# A nanobody against sulfurtransferase TusA

Target, sulfurtransferase TusA: MNFDVELNTLGMQCPVPIVKTAKKMKELQIGQVLKVISDDEGIKEDMPAWCKTTGNEFLGLEESGGQYTVYVKKVVG

Starting nanobody, numbered sequentially along the chain: QLQLVESGGGLVQAGGSMRLSCAASRNIELFVVGWHRQAPGKQRELVAKIFLASSGYADSVKGRFTISRDNTKNTVYLQMNSLKVEDTAVYYCAALDAEDGQTYWGQGTQVTVSS

Folding the sequences together gives this model.
Amino acid sequence: MNFDVELNTLGMQCPVPIVKTAKKMKELQIGQVLKVISDDEGIKEDMPAWCKTTGNEFLGLEESGGQYTVYVKKVVG
Amino acid sequence: QLQLVESGGGLVQAGGSMRLSCAASRNIELFVVGWHRQAPGKQRELVAKIFLASSGYADSVKGRFTISRDNTKNTVYLQMNSLKVEDTAVYYCAALDAEDGQTYWGQGTQVTVSS
């Protein structure tokens, strides 16, 4: 999946991947896609919930070998 | 700026139950909210936390304590069951703003478990 910015959160546990996502999203322009890499199983539920709460778009999640790759699109300024 | 007010503490017999409430002055959906406790002569320890869809517990309380939230009331709860004398402590609510990393603390509420 195409993306504009990558954020690596491997080795970090809830809530850190979401906290870093929120901070990074402030640096993005509306329409840009953030790729987030995590090994925290909680991100599978937390990232969709974060997107629903903030109004940003959850584009998808890929899982391989205990790693999760999540794509989110900045929709709200 | 966020204010947190704990309530629900008091005296309870061992084996009993108690529910603590942490009322926030505004929406806390994007905060990491946790209950911490400090027993006399001990360091403050995290007991339970909740963030979005995730929750976590200290080993000493797993299966006995449940953290939950009601976003319509900006309130987080700690349901404490099968209480032990060792659970006696001041319980503090803390909220970490996921956006800027700022942490806010309540004043604490005393829980005393008698044998």

All structures and outcomes described here were computed, and none was verified by measurement.

## The hydrophobic side chains of CDR1 and CDR2

The first variant, Phe51Leu + Leu96Asp + Ala98Pro, was predicted to be deleterious relative to the starting nanobody, which remained the working design. Phe51 in CDR2 had rested against the target's Cys14, Pro15 and Ile18, while Leu96 and Ala98 in CDR3 had grazed target Pro15 and Val19, respectively. The variant could not be placed reliably, perhaps because it lost an aromatic ring and brought a charge near a nonpolar surface.

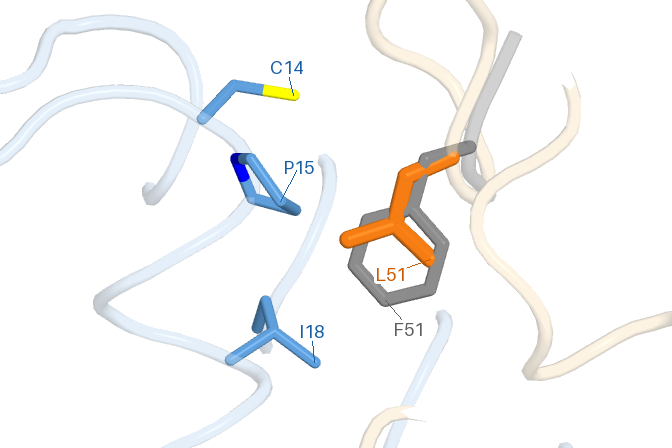
Phe51Leu beside target Cys14, Pro15 and Ile18, with the old side chain gray, the new one orange and the target's residues blue. Only one of the repeated predictions is pictured each time, with dashes for its possible hydrogen bonds; some don't hold up in repeat predictions, and the text doesn't count them.

Leu30His + Lys49Leu + Phe51Ile was also predicted to be damaging. Leu30 in CDR1 had lain against the target's helical Thr53 and Thr54, and the binder's Lys49 had just reached target Cys14. No dependable arrangement emerged, and with both Leu30 and Phe51 replaced, neither could be singled out.

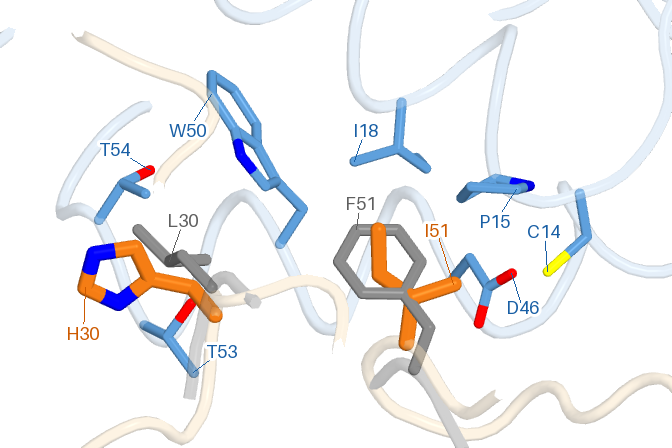
Phe51Ile and Leu30His with target Cys14, Pro15, Ile18, Thr53 and Thr54.

For Phe51Met + Ala53Asn + Ala98Thr, the predicted effect was deleterious. The binder's Ala53 had touched target Glu45 and hydrogen-bonded through its backbone to target Asp46; the new contacts were uncertain. Leucine, isoleucine and methionine had now all appeared at position 51 in poorer variants, suggesting a preference for the flat ring, although none was tested alone.

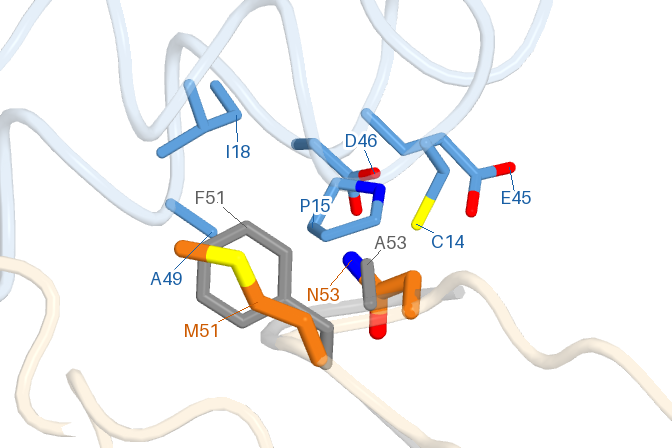
Phe51Met and Ala53Asn with target Cys14, Pro15, Ile18, Glu45 and Asp46.

Leu30Ser + Leu52Phe + Ala53Lys was predicted to be damaging and gave no well-defined complex. The binder's Leu52 had nestled among target Ile18, Asp46, Ala49 and Trp50. Phenylalanine may have been too bulky there, and serine offered less nonpolar surface at position 30.

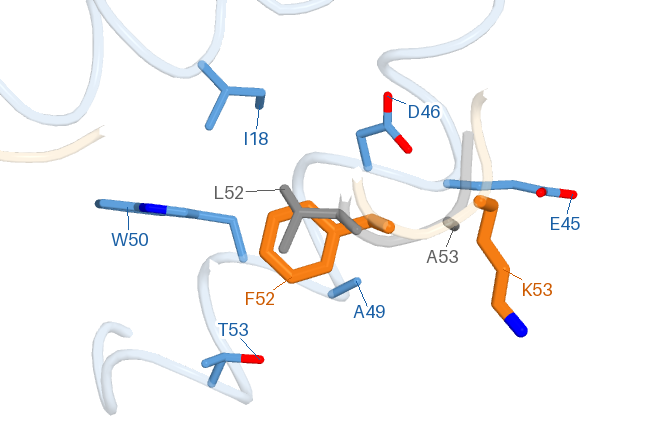
Leu52Phe and Ala53Lys with target Ile18, Glu45, Asp46, Ala49 and Trp50.

A deleterious effect was likewise predicted for Leu30Ile + Lys49Gly + Leu96Ile. The isoleucines preserved hydrophobicity but branched closer to the backbone, and glycine could have loosened the base of CDR2. Without a trustworthy placement, the contacts offered no explanation.

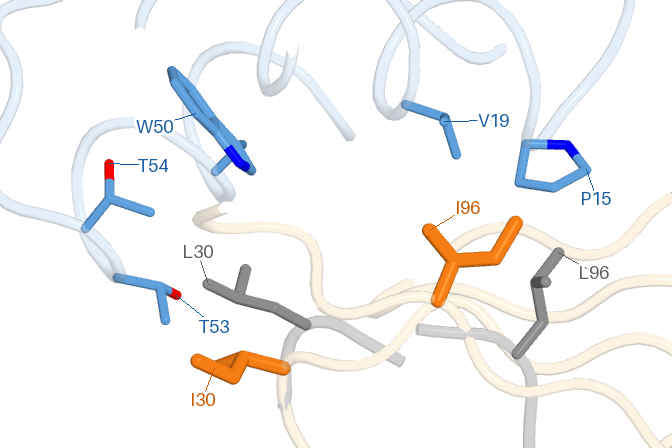
Leu30Ile and Leu96Ile with target Pro15, Val19, Thr53 and Thr54.

## Along the target helix carrying Asp46

Ser54His + Ala98Val was predicted to be neutral. The binder's Ser54 had hydrogen-bonded to target Asp46 through both backbone and side chain. Histidine kept a side-chain bond and reached target Gly42, while valine settled against target Val19, but the backbone bonds from binder positions 53 and 54 disappeared. Gains and losses may have cancelled, and the working design stayed unchanged.

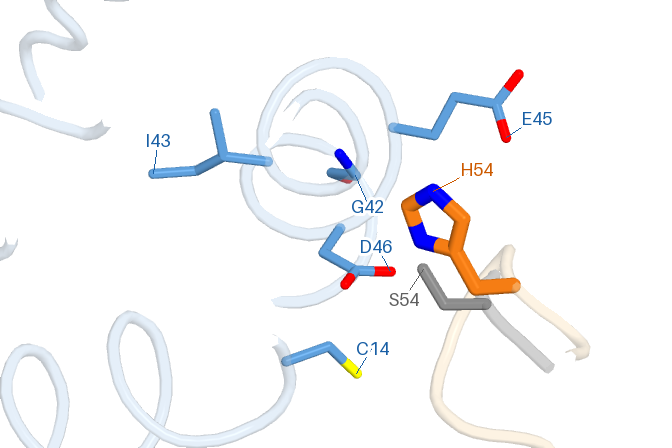
Ser54His with target Gly42, Glu45 and Asp46.

Leu30Thr + Leu52Phe was predicted to be deleterious, with no clear position on the target. Once again, a small polar residue facing the target's threonines had been paired with a larger ring beside its Trp50, so their effects could not be separated.

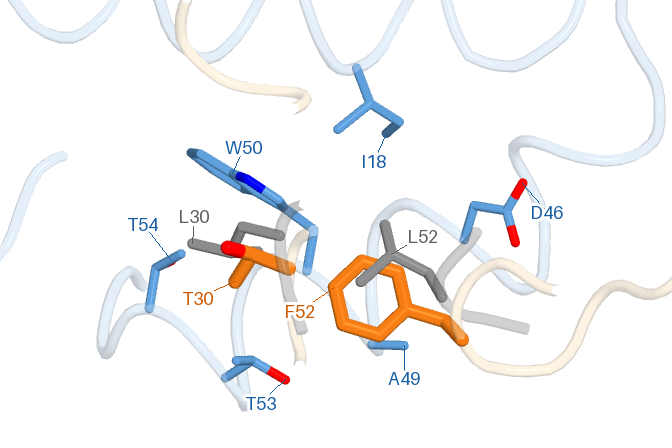
Leu52Phe and Leu30Thr with target Ala49, Trp50, Thr53 and Thr54.

Ser54His + Asp100Glu was predicted to be tolerated, without enough gain to be kept. Histidine again met target Gly42 and bonded to Asp46. The binder's Asp100 had lacked a steady partner, whereas the longer glutamate formed a salt bridge with target Lys26, and neighbouring Glu99 gained contact with target Ala22. These additions did not translate into a better design.

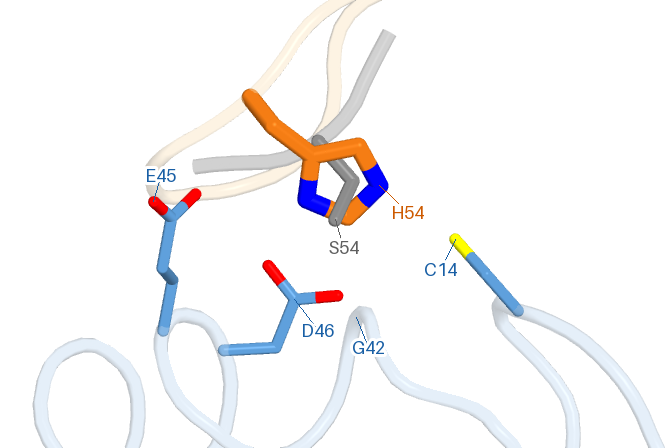
Ser54His with target Cys14, Gly42, Glu45 and Asp46.

The prediction for Leu30Pro + Ser54Asn was damaging, and the binding geometry was unresolved. Proline may have distorted CDR1, while asparagine replaced the hydroxyl that had bonded to target Asp46.

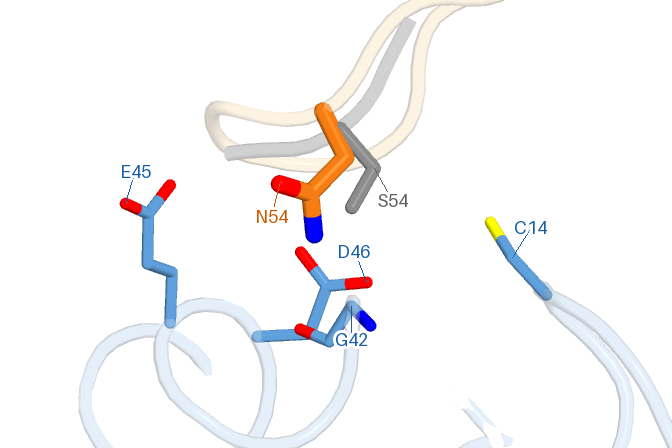
Ser54Asn, laid onto the earlier design's pose, with target Gly42, Glu45 and Asp46.

Val32Ala + Ala53Lys was predicted to be strongly beneficial and became the working design. Alanine in CDR1 retained valine's contact with target Pro15. Lysine kept the contact with target Glu45 and the backbone bond to Asp46, and extended to target Ala49. Elsewhere, binder Glu99 gained a backbone hydrogen bond to target Lys26, and binder Leu52 lost touch with target Ile18. A long, positive side chain plausibly suited this acidic stretch, although no salt bridge appeared there. The smaller residue at 32 could equally have mattered, and lysine had not rescued the earlier variant containing Leu30Ser + Leu52Phe.

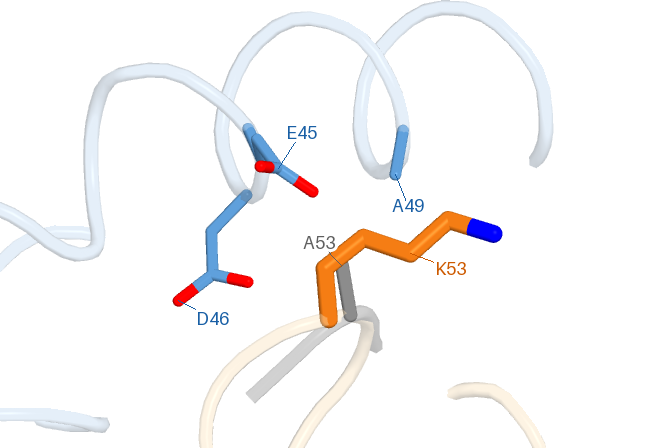
Ala53Lys with target Glu45, Asp46 and Ala49.

On this background, Leu52Arg + Glu99Ile was predicted to be severely damaging and yielded no credible complex. Arginine put a long, charged group where leucine had fitted against target Ala49 and Trp50. Isoleucine could not reproduce the side-chain hydrogen bond that Glu99 made to that tryptophan in the working design.

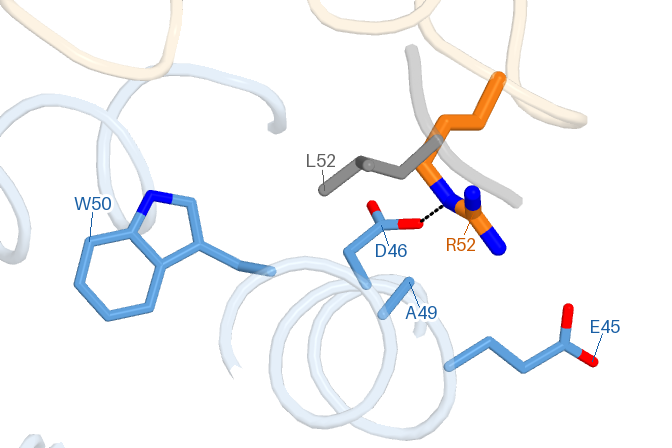
Leu52Arg with target Glu45, Asp46, Ala49 and Trp50.

Ala32Val + Lys53Ala + Ser54Thr was predicted to be strongly deleterious. Binder position 53 no longer reached target Ala49, and binder Glu99 lost its backbone bond to target Lys26. Threonine preserved serine's hydrogen bonding while exchanging contact with target Cys14 for packing against Asp46. Undoing the earlier beneficial pair was the likelier cause.

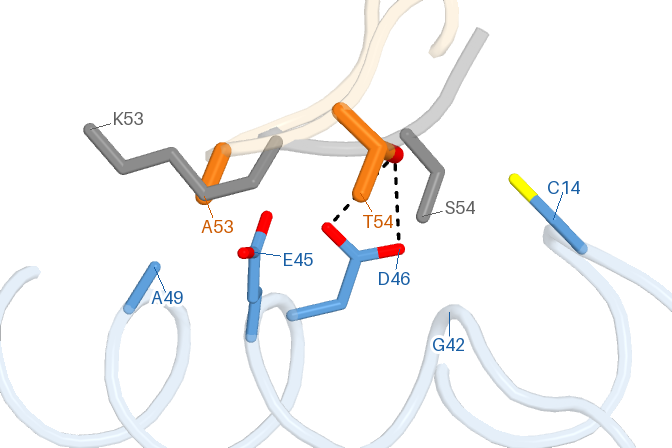
Ser54Thr and Lys53Ala with target Cys14, Glu45, Asp46 and Ala49.

## CDR3 and the target from Pro15 to Lys26

Ser54Thr + Leu96Ile + Glu99Asp was predicted to be advantageous, and these substitutions joined Ala32 and Lys53 in the working design. Threonine maintained the hydrogen bonds to target Asp46 and packed against it and Gly42 instead of Cys14. Where Leu96 had only brushed target Val19, isoleucine sat against target Pro15.

Asp99 gave up glutamate's bond to target Trp50 but added a salt bridge to the existing backbone bond with target Lys26. Binder Asp100 gained a backbone bond to target Lys23, while binder Lys49 lost its bond to the backbone of target Cys14. Closer packing and charge pairing probably outweighed the losses, but no single substitution could take the credit.

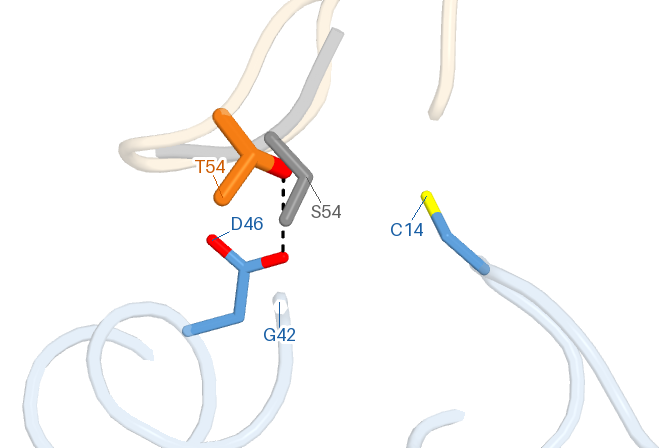
Ser54Thr with target Cys14, Gly42 and Asp46.

A strongly damaging effect was predicted for Asp99Lys + Asp100Gln. Lys99 lost both the salt bridge and the backbone bond to target Lys26, merely skimming target Val19, Ala22 and Lys23. Gln100 kept the backbone bond to target Lys23, and binder Leu30 slipped off target Thr54. Reversing a charge beside the target's lysines seemed the main liability.

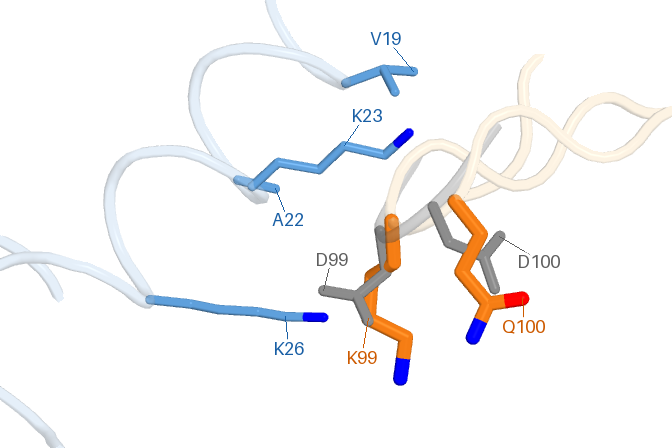
Asp99Lys and Asp100Gln with target Val19, Ala22, Lys23 and Lys26.

Leu30Tyr + Lys53Tyr + Ala98Ile was predicted to be highly deleterious. Isoleucine engaged target Pro15, Ile18 and Val19, where alanine had made only glancing contact. However, Tyr53 had no stable partner, and Tyr30 retained only target Thr53. Binder Glu29, Phe51 and Leu52 lost target Thr53, Pro15 and Trp50, respectively, although Phe51 picked up target Asp46. The added bulk apparently shifted the nanobody on its site.

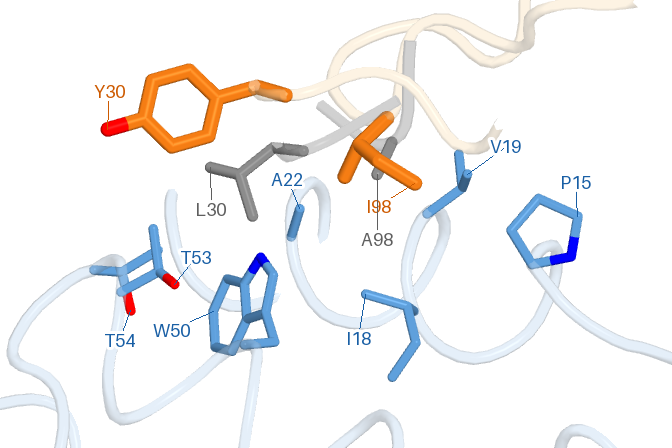
Ala98Ile and Leu30Tyr with target Pro15, Ile18, Val19, Thr53 and Thr54.

## CDR2 and its flanking loops

Leu52Ala + Thr54His was predicted to be severely damaging, leaving the binding mode undefined. Alanine removed much of the side chain that had met target Asp46, Ala49 and Trp50. Histidine at binder position 54 had been tolerated earlier, which pointed toward the missing leucine, though the background now differed.

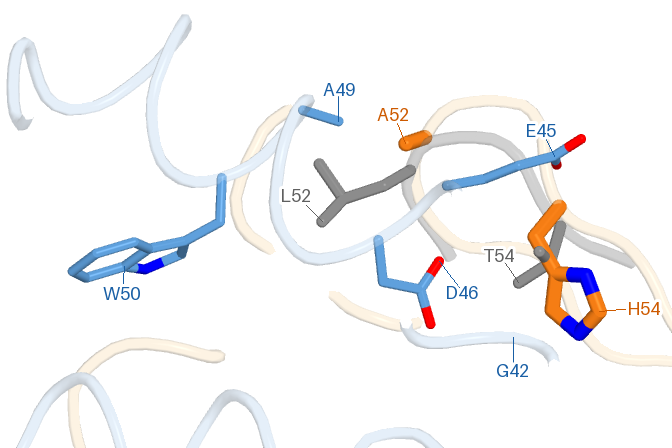
Thr54His and Leu52Ala with target Gly42, Asp46, Ala49 and Trp50.

For Leu30Tyr + Phe51Asn, the prediction was strongly deleterious, and no reliable fit was found. A small amide was probably a poor replacement for the ring covering target Cys14, Pro15 and Ile18, but tyrosine at position 30 had also featured in an earlier setback.

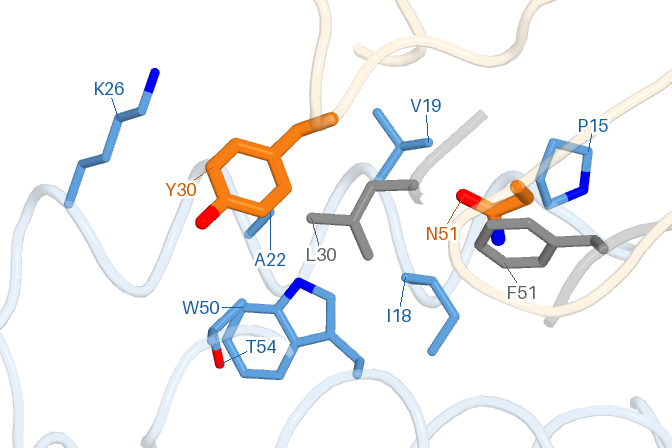
Phe51Asn and Leu30Tyr with target Pro15, Ile18, Trp50 and Thr54.

Thr54Phe + Asp100Glu was predicted to be highly damaging, with the nanobody's orientation left uncertain. Phenylalanine removed the hydroxyl bonded to target Asp46 and brought a large ring beside target Gly42. Since Asp100Glu had appeared in a neutral variant, the phenylalanine was the stronger suspect.

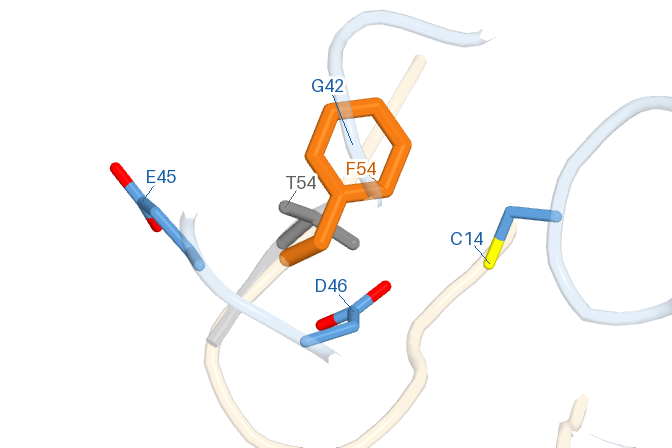
Thr54Phe with target Cys14, Gly42, Glu45 and Asp46.

## The interface as a whole

The best design carried Val32Ala + Ala53Lys + Ser54Thr + Leu96Ile + Glu99Asp. It was predicted to be far better than the starting nanobody, with a confidently modelled interface.

Final sequence: QLQLVESGGGLVQAGGSMRLSCAASRNIELFAVGWHRQAPGKQRELVAKIFLKTSGYADSVKGRFTISRDNTKNTVYLQMNSLKVEDTAVYYCAAIDADDGQTYWGQGTQVTVSS

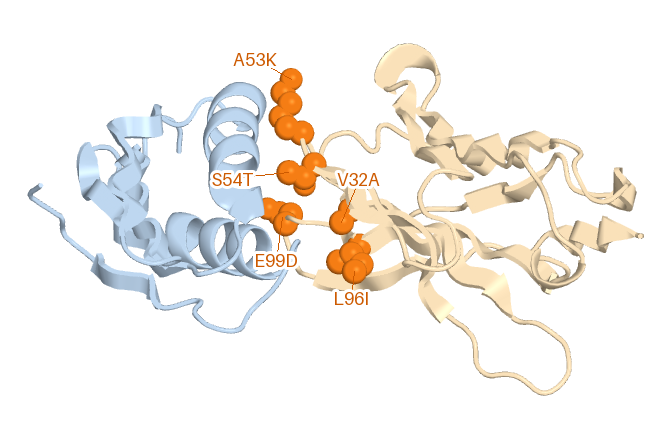
The final complex, with the target pale blue, the binder pale orange and the side chains that differ from the start shown as orange spheres.

The predictions favored a hydrophobic centre on the binder: aromatic Phe51 over target Cys14, Pro15 and Ile18, Leu52 against target Ala49 and Trp50, and Leu30 on target Thr53 and Thr54. Small Ala32 and branched Ile96 completed the packing around target Pro15.

Around that centre, they favored complementary polar groups. The target's acidic Glu45 and Asp46 were best met by binder Lys53 and a small hydroxyl-bearing residue at 54, with both backbones bonded to Asp46. The target's Lys26 was best met by an acidic residue at binder position 99, and its Lys23 by the backbone at 100.

Because substitutions always came in groups, these preferences remained inferences. The predictions argued against replacing the binder's Leu30, Phe51 or Leu52, putting a positive charge at 99, or introducing tyrosine at 53 or phenylalanine at 54.